Minibinder variants against a putative Oceanospirillaceae enzyme

Target, a putative nucleoprotein/polynucleotide-associated enzyme (possibly one domain of it): MAGSLKDQLLNMGLVDKKKAKQAETEKRQQKKKASKARKSGQAVVDEQAEKQQQLEQQRKAKQEKDRELNRQRDEERRNREIEAQCRQMINQHHIALPKDGEVAYNFVYDKKVKTLYVDDTLQGQLIRGQLAIAVLEEKFYLLPDLFAEKIEQRIPDYVIRIEPEEEPDEDDPYADYKIPDDLMW

Starting binder, 90 residues: SRRRQKEESERLMQRYHPIVERRFRDAPFKIRTRVLQRVVFLINEVGYGLRARGLPGEKFLRQLRRQVRIRAEAILERYEAKERRRRARR

A model of the two together, with the target as the first chain:
Amino acid sequence: MAGSLKDQLLNMGLVDKKKAKQAETEKRQQKKKASKARKSGQAVVDEQAEKQQQLEQQRKAKQEKDRELNRQRDEERRNREIEAQCRQMINQHHIALPKDGEVAYNFVYDKKVKTLYVDDTLQGQLIRGQLAIAVLEEKFYLLPDLFAEKIEQRIPDYVIRIEPEEEPDEDDPYADYKIPDDLMW
Amino acid sequence: SRRRQKEESERLMQRYHPIVERRFRDAPFKIRTRVLQRVVFLINEVGYGLRARGLPGEKFLRQLRRQVRIRAEAILERYEAKERRRRARR
């Protein structure tokens, strides 16, 4: 089984000679302390108490590590389940894009402007918030708002929306540029 | 003419993307993204309104460019003023 640790140290060379000598010196000092402490039962009891405390600390550390690993494993499982739910909703409820979409609908994803090609009906629904854009594996899908809200509650990054101004009441010049009535004629 | 409308919308987005990046390069990423999103929404909304009116091809393109230029600049100036106030509070 194990050749003695001493045999291995002897085969390694000069740096190990110094460590072996230090270990031998420490062993002699401990032996002297133990021999002197045999006259005092209190010293023997104190050494056992320290050893028992050390073992208890090691056991608690192992238990804490095991609990942390279990928490991480449970969290990963929950995250995978949530991701699968969102994928299923996108796959089941997305709206097909028209083959010959003549309307460019622009949006921002990953700091870049992306474009979907839709028709007038779909564009209106997107502008009014009846549809939202979902992203799955770098592909974009149109979803009814109901399902986009459910996905957004679970994984906000899977849904792309343009939010209203944070505080439109103060300095929002956009409110002053509504589509004029002469453009609606 | 629908192809030209589509191409012009894309051209406007390609024009404004780098403008937003440059004018807000020192702003936090969330603010820069918000500004870009507002410009994107503007272009989509203006295009939708003009199509609903049935403007002829050249009139559509002129109005799209004009309204986007005016309203995008207003958006950019508004957010720049907000950014100056944010920086002054630090």
């Amino acid at each position: 089984m194990a050749g003695s640790l001493k045999d291995q140290l002897l085969n390694m060379g000069l740096v190990d000679k110094k460590k072996a000598k230090q270990a031998e010196t420490e062993k002699r000092q401990q032996k002297k302390k133990a021999s002197k402490a045999r006259k005092s039962g209190q010293a023997v009891v104190d050494e056992q108490a320290e050893k028992q405390q050390q073992l208890e600390q090691q056991r608690k550390a192992k238990q804490e590590k095991d609990r942390e690993l279990n928490r991480q494993r449970d969290e990963e499982r929950r995250n995978r389940e949530i991701e699968a739910q969102c994928r299923q909703m996108i796959n089941q409820h997305h709206i097909a894009l028209p083959k010959d979409g003549e309307v460019a609908y622009n949006f921002v994803y990953d700091k870049k402007v992306k474009t979907l090609y839709v028709d007038d009906t779909l564009q209106g629904q997107l502008i009014r918030g009846q549809l939202a854009i979902a992203v799955l594996e770098e592909k974009f899908y149109l979803l009814p708002d109901l399902f986009a809200e459910k996905i957004e509650q679970r994984i906000p990054d899977y849904v792309i929306r343009i939010e209203p101004e944070e505080e439109p009441d103060e300095d929002d010049p956009y409110a002053d540029y509504k589509i004029p009535d002469d453009l609606m004629w | 003419s629908r192809r030209r409308q589509k191409e012009e919308s894309e051209r406007l987005m390609q024009r404004y993307h780098p403008i937003v990046e440059r004018r807000f390069r020192d702003a936090p990423f969330k603010i820069r993204t918000r500004v870009l999103q507002r410009v994107v929404f503007l272009i989509n909304e203006v295009g939708y309104g003009l199509r609903a009116r049935g403007l002829p091809g050249e009139k559509f393109l002129r109005q799209l460019r004009r309204q986007v230029r005016i309203r995008a600049e207003a958006i950019l100036e508004r957010y720049e003023a907000k950014e100056r106030r944010r920086r002054a509070r630090r």

The site comprised target strand residues E102 to V108, V113 and Y117, a helix spanning D120 to R128, and an acidic loop beyond I162. Binder helix 1 lay against the strands, helix 2 reached all three regions, and helix 3 met the loop. All structures and binding outcomes here were predicted computationally, and none was measured. Each round made one change to the baseline, meaning the best binder up to that point.

1. R85→K shortened a helix 3 arginine that had no lasting contact with the target. The change likely made the binder neither tighter nor looser, and it was not kept. The pose shifted, but lysine also stayed clear of the target, suggesting a position outside the interface.

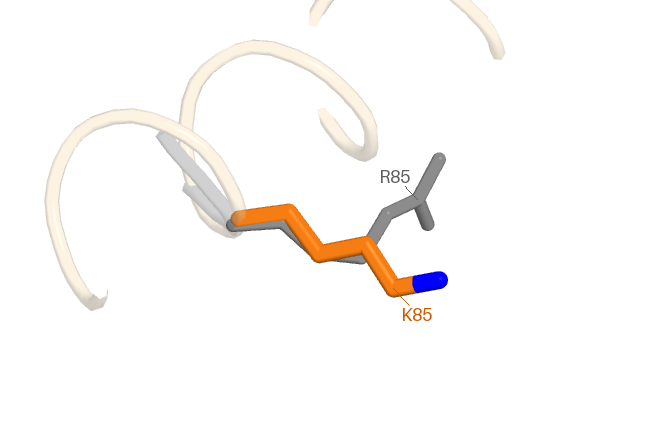
R85→K with the old binder overlaid on the new pose, old side chain gray and new orange; target residues, blue in other close-ups, are too distant to appear. Dashes in these pictures mark polar contacts in a single prediction; the text follows the consensus of the predictions, so the two can differ.

2. K82→A trimmed another helix 3 residue without a regular partner. The predicted interaction was neither stronger nor weaker, so the baseline stood. In a shifted pose, alanine met target P173 and Y174, a gain perhaps offset by binder H17 and R38 losing their hydrogen bonds to the target backbone.

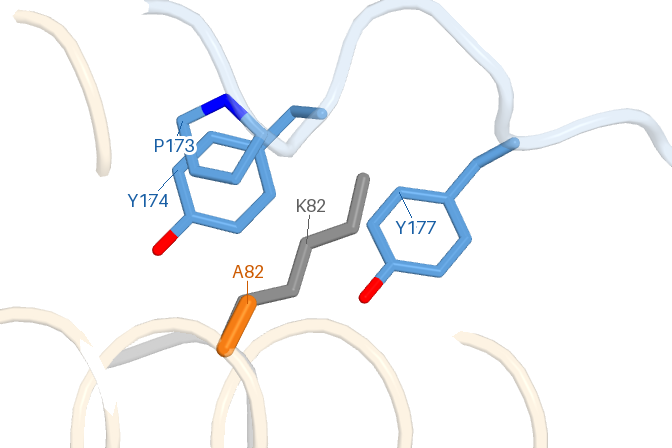
K82→A with target P173, Y174 and Y177, the old binder overlaid on the new pose.

3. N44→Y enlarged a helix 2 residue that lay against target Y105 and hydrogen-bonded to the backbone of target N106. With tyrosine in place, the binder was predicted to bind far more loosely, and the change was dropped. No reliable pose emerged. The ring probably could not fit where the short amide had approached the strand.

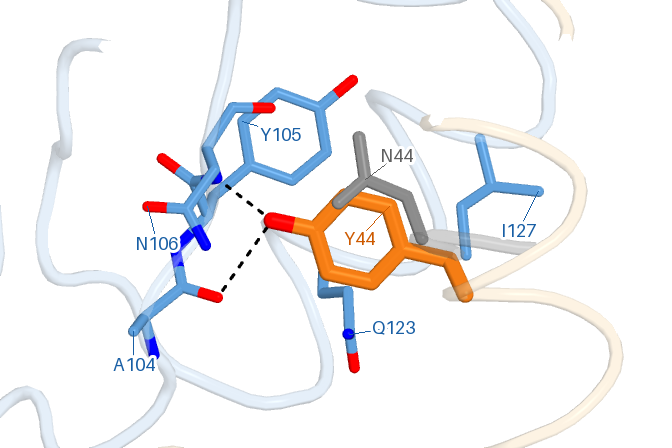
N44→Y with target A104, Y105, N106, Q123 and I127.

4. F41→Q replaced a helix 2 ring that rested on target I162. The predicted effect on binding was strongly favorable, and this variant became the baseline. The pose shifted, and glutamine kept the I162 contact while hydrogen-bonding to target Y105. Binder R34 also gained a salt bridge to target E163. A flexible polar side chain may have let the helix seat better.

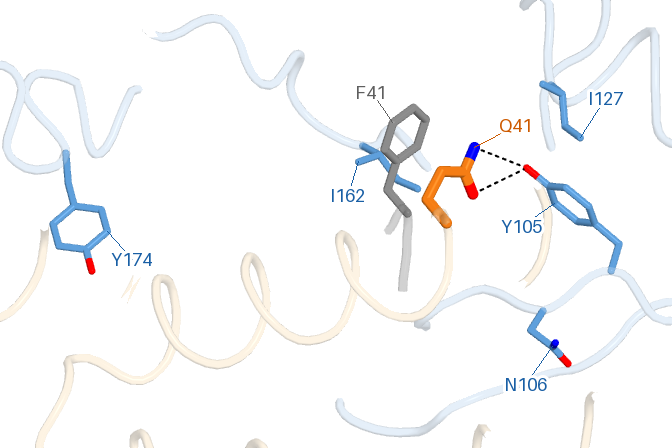
F41→Q with target Y105, N106, I127, I162 and Y174.

5. K6→A cut back a helix 1 lysine lying across target E102, A104 and Y117. It likely made the binder tighter and was carried forward. Alanine only grazed those residues, which suggested that lysine's bulk had cost more than its contacts returned.

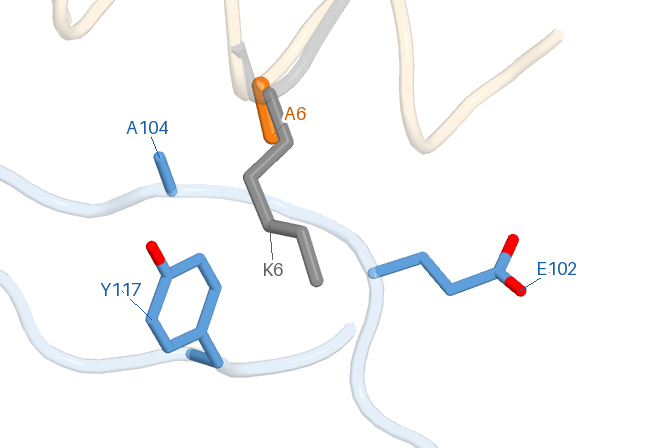
K6→A with target E102, A104 and Y117, the old binder overlaid on the new pose.

6. E77→F replaced a helix 3 glutamate that just reached target Y174. Relative to the baseline, the modelled interaction was about as strong, and glutamate stayed. The ring settled against target D172, P173 and Y174, but extra packing on this stretch apparently added little.

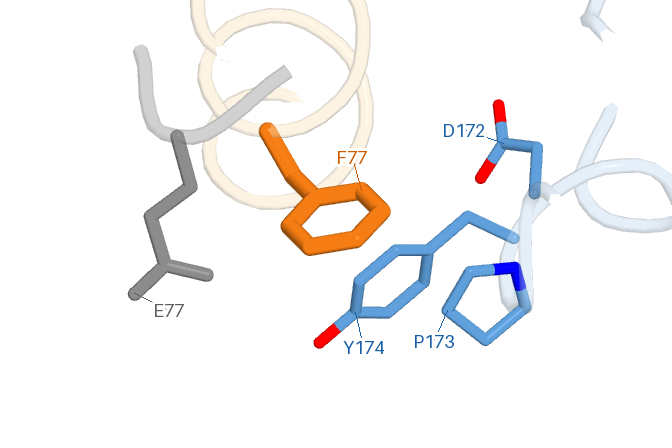
E77→F with target D172, P173 and Y174.

7. E45→Y altered a helix 2 residue resting on target I127. The variant was predicted to bind as before and was set aside. In a shifted pose, tyrosine hydrogen-bonded to the I127 backbone and reached target I179. Losses elsewhere, including the salt bridges of binder R34 and R78, may have cancelled these gains.

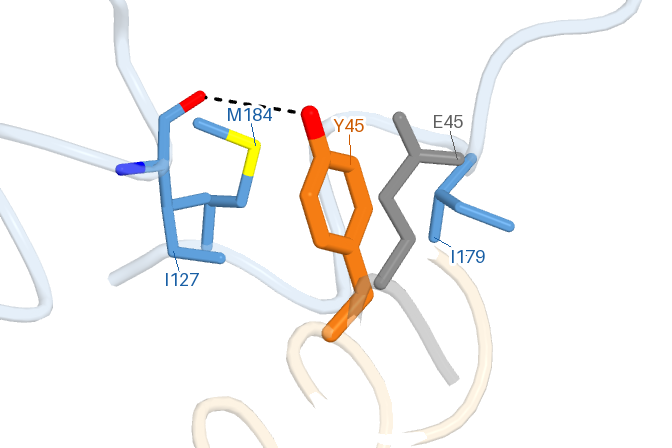
E45→Y with target I127, I179 and M184.

8. R71→E reversed the charge of a helix 3 residue that brushed target I179. The computed effect was neutral, leaving the baseline in place. The pose moved and glutamate found no steady partner, so the positive charge seemed dispensable.

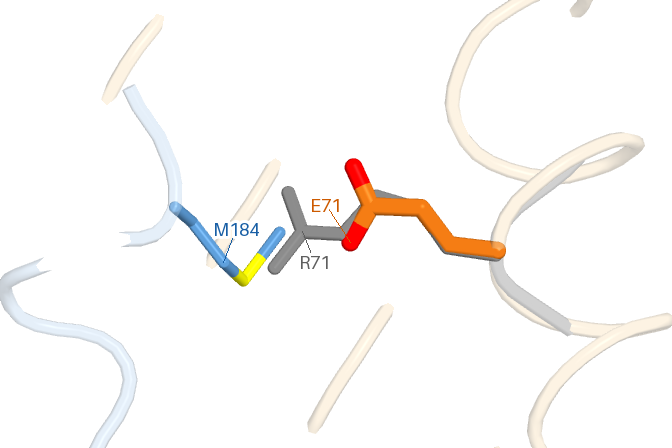
R71→E with target M184, the old binder overlaid on the new pose.

9. R38→S replaced a helix 2 arginine salt-bridged to target E165. The binder was likely no tighter or looser, and arginine was retained. Serine made no lasting contact, but binder R34 and Q37 gained hydrogen bonds to the target loop's backbone, possibly compensating.

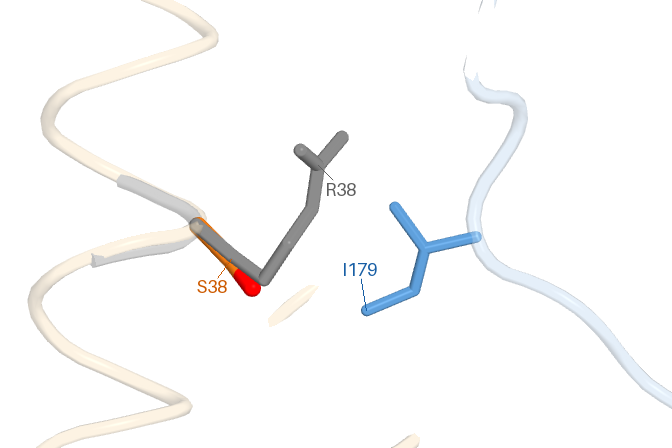
R38→S with target I179, the old binder overlaid on the new pose.

10. R2→E reversed a helix 1 charge that lay against target E102 and paired with target D120. The predicted interaction was neither stronger nor weaker, and the change was not kept. Glutamate touched target E102 and V103 and sat close to both acids. Solvent around the helix end may have softened the repulsion.

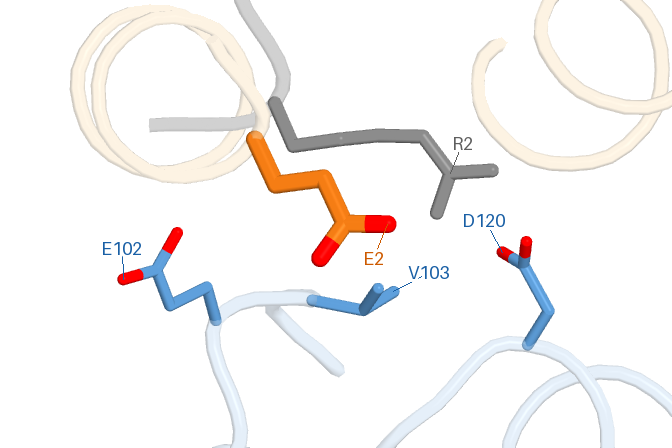
R2→E with target E102, V103 and D120.

11. R34→L replaced a helix 2 arginine that formed salt bridges with target E163 and E166. With leucine, the binder was expected to bind as before, so the baseline stood. The pose shifted, leucine skimmed target E163 and Y174, and binder R38 hydrogen-bonded to the E163 backbone. The loop appeared to accept alternative partners.

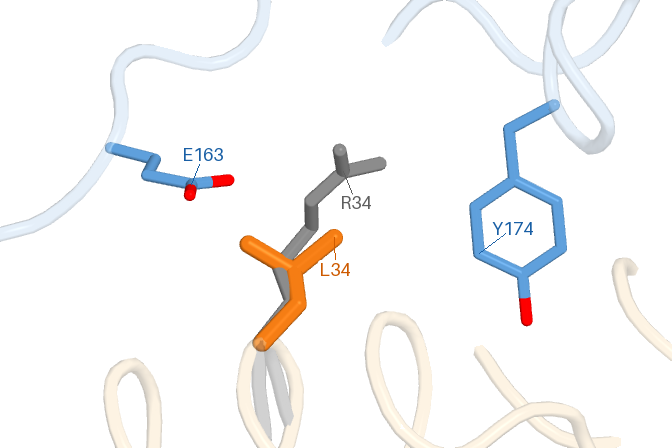
R34→L with target E163 and Y174, the old binder overlaid on the new pose.

12. R78→K shortened a helix 3 residue paired with target E165. Its predicted effect on binding was neutral, and it was not adopted. Lysine lost the salt bridge and only brushed target D169 and D172, implying that the bridge had contributed little.

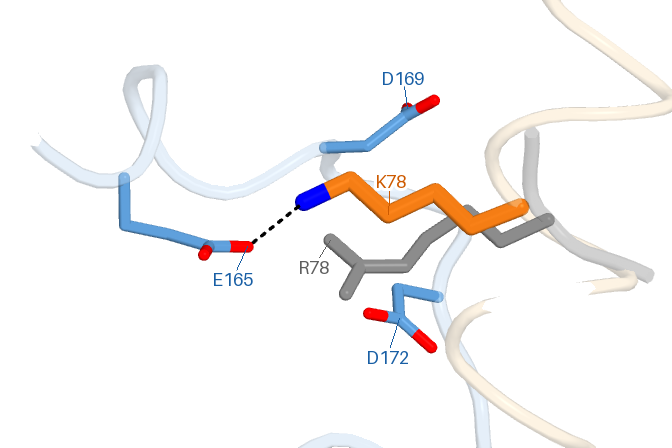
R78→K with target E165, D169 and D172.

13. K30→R lengthened a helix 2 residue in faint contact with target E163. It likely left the binder about as tight, and lysine stayed. Arginine found no consistent partner, as might be expected at the rim of the site.

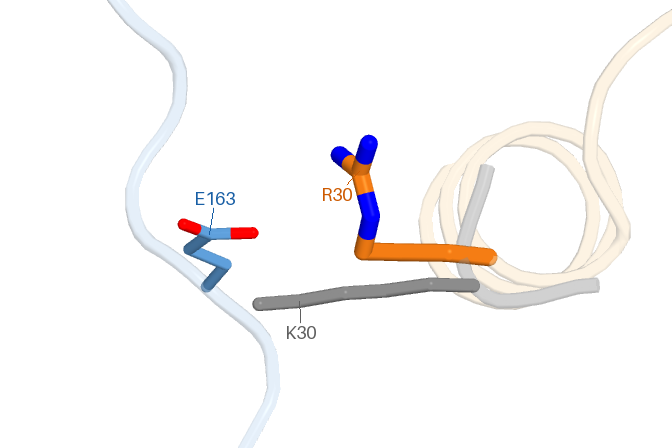
K30→R with target E163.

14. V40→Y enlarged a helix 2 residue seated on target N106 and F107. Relative to the baseline, the predicted interaction became far weaker, and the change was rejected. The variant could not be placed on the target with confidence. Valine probably filled a close-fitting space with no room for a ring.

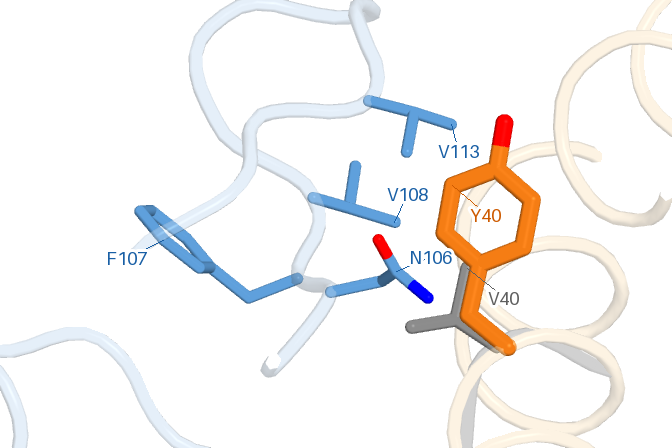
V40→Y with target N106, F107, V108 and V113, the variant overlaid on the baseline pose.

15. R71→T returned to the helix 3 arginine that grazed target I179. With threonine, the binder was predicted to bind far more loosely, so arginine remained. In a shifted pose, threonine lightly touched target P180 and L183, and binder Q41 lost its hydrogen bond to target Y105. The contacts did not explain the drop, since neutral variants had lost that bond too. Given that glutamate was tolerated here, threonine's branched side chain may have unsettled the helix.

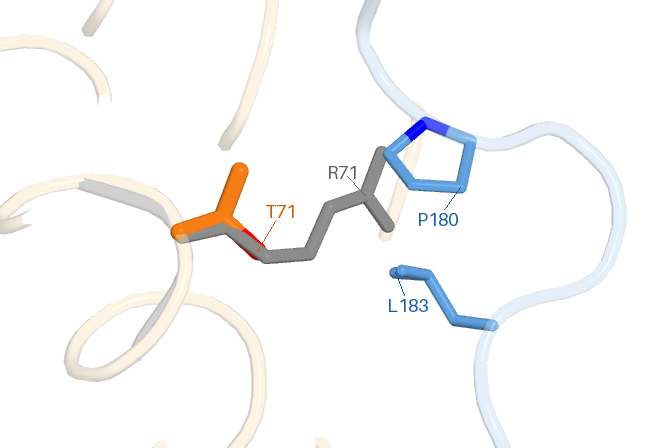
R71→T with target P180 and L183, the old binder overlaid on the new pose.

16. Q37→F replaced a helix 2 glutamine lying against target V108 and I162. The computed effect was detrimental, and the change was dropped. Phenylalanine kept only the V108 contact, while binder V40 came away from target F107. The rigid ring may have fitted less well between strand and loop.

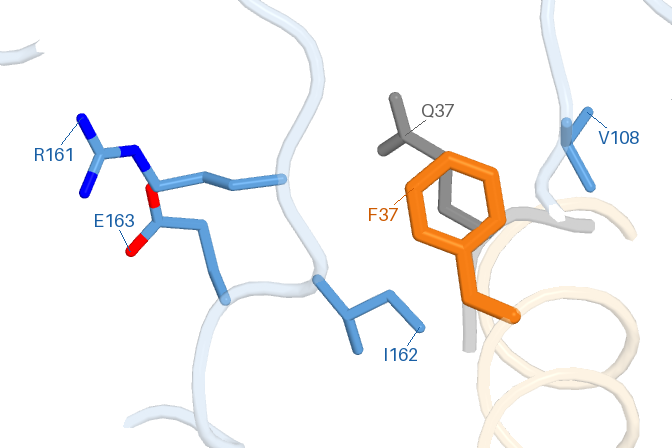
Q37→F with target V108, R161, I162 and E163.

17. M13→A trimmed a helix 1 residue that rested on target N106 and V113. It likely made the binder tighter and joined the baseline. Alanine still touched N106, binder A6 settled onto target V103 and Y117, and binder Q14 hydrogen-bonded to the V113 backbone. Less bulk probably let helix 1 lie closer to the strands.

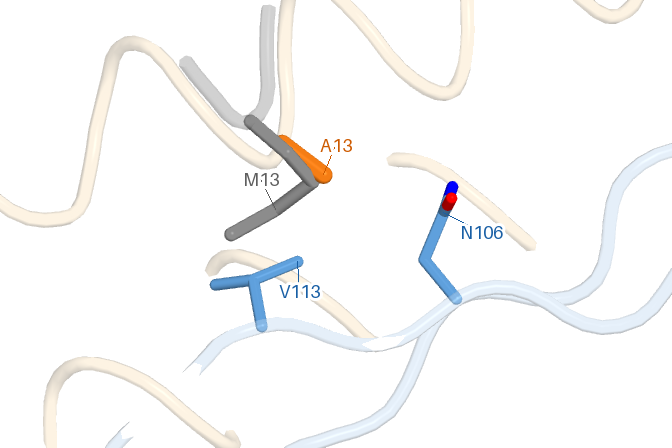
M13→A with target N106 and V113.

18. N44→H revisited the helix 2 asparagine, which lay against target Y105 and hydrogen-bonded to both the backbone and side chain of target N106. The predicted interaction was far weaker than the baseline's, and asparagine stayed. Histidine kept the backbone bond and reached target I127, but lost the side-chain bond. The pose shifted and binder A6 left target V103 and Y117. Like tyrosine, this ring was probably too large.

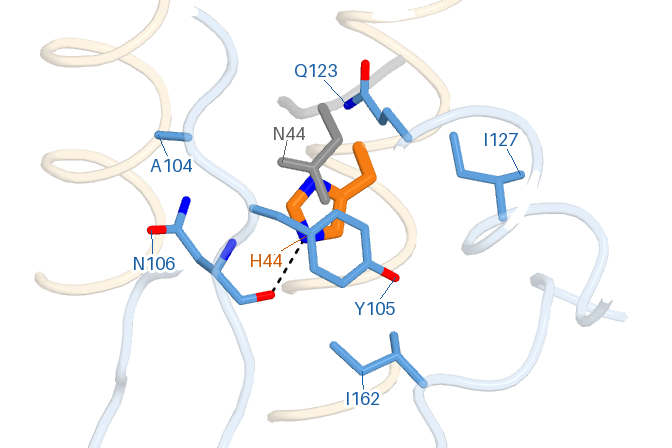
N44→H with target A104, Y105, N106, Q123, I127 and I162.

The best design carried K6→A/M13→A/F41→Q and was predicted to bind far better than the start: SRRRQAEESERLAQRYHPIVERRFRDAPFKIRTRVLQRVVQLINEVGYGLRARGLPGEKFLRQLRRQVRIRAEAILERYEAKERRRRARR

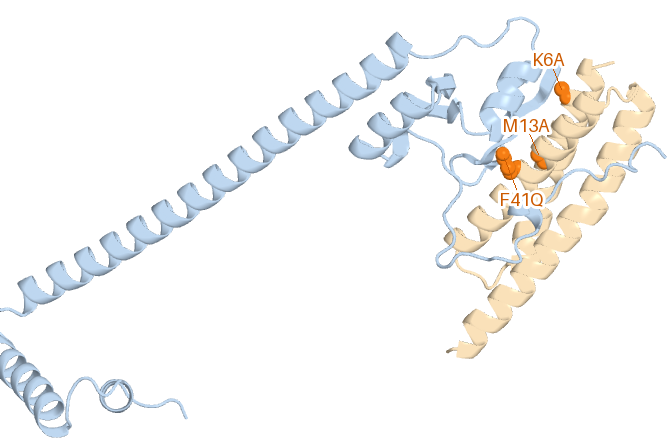
The final complex, target pale blue and binder pale orange, with side chains that differ from the start as orange spheres.

The predictions favored a binder that fitted closely against the target's strands. Helix 2 appeared to carry the core, with a compact valine at 40 on target N106 and F107 and a short amide at 44 bonding to N106. Glutamine was preferred to phenylalanine at binder positions 37 and 41, beside target I162. On helix 1, alanine was preferred to the longer starting side chains at 6 and 13. Binder Y48 and R51 contacted the target helix, but their importance was untested.

Individual salt bridges at the rim and added packing from binder positions 45, 77 and 82 made little predicted difference. The predictions argued for avoiding aromatic rings at binder positions 37, 40, 41 and 44, and threonine at 71, where a side chain suited to a helix may have mattered more than charge.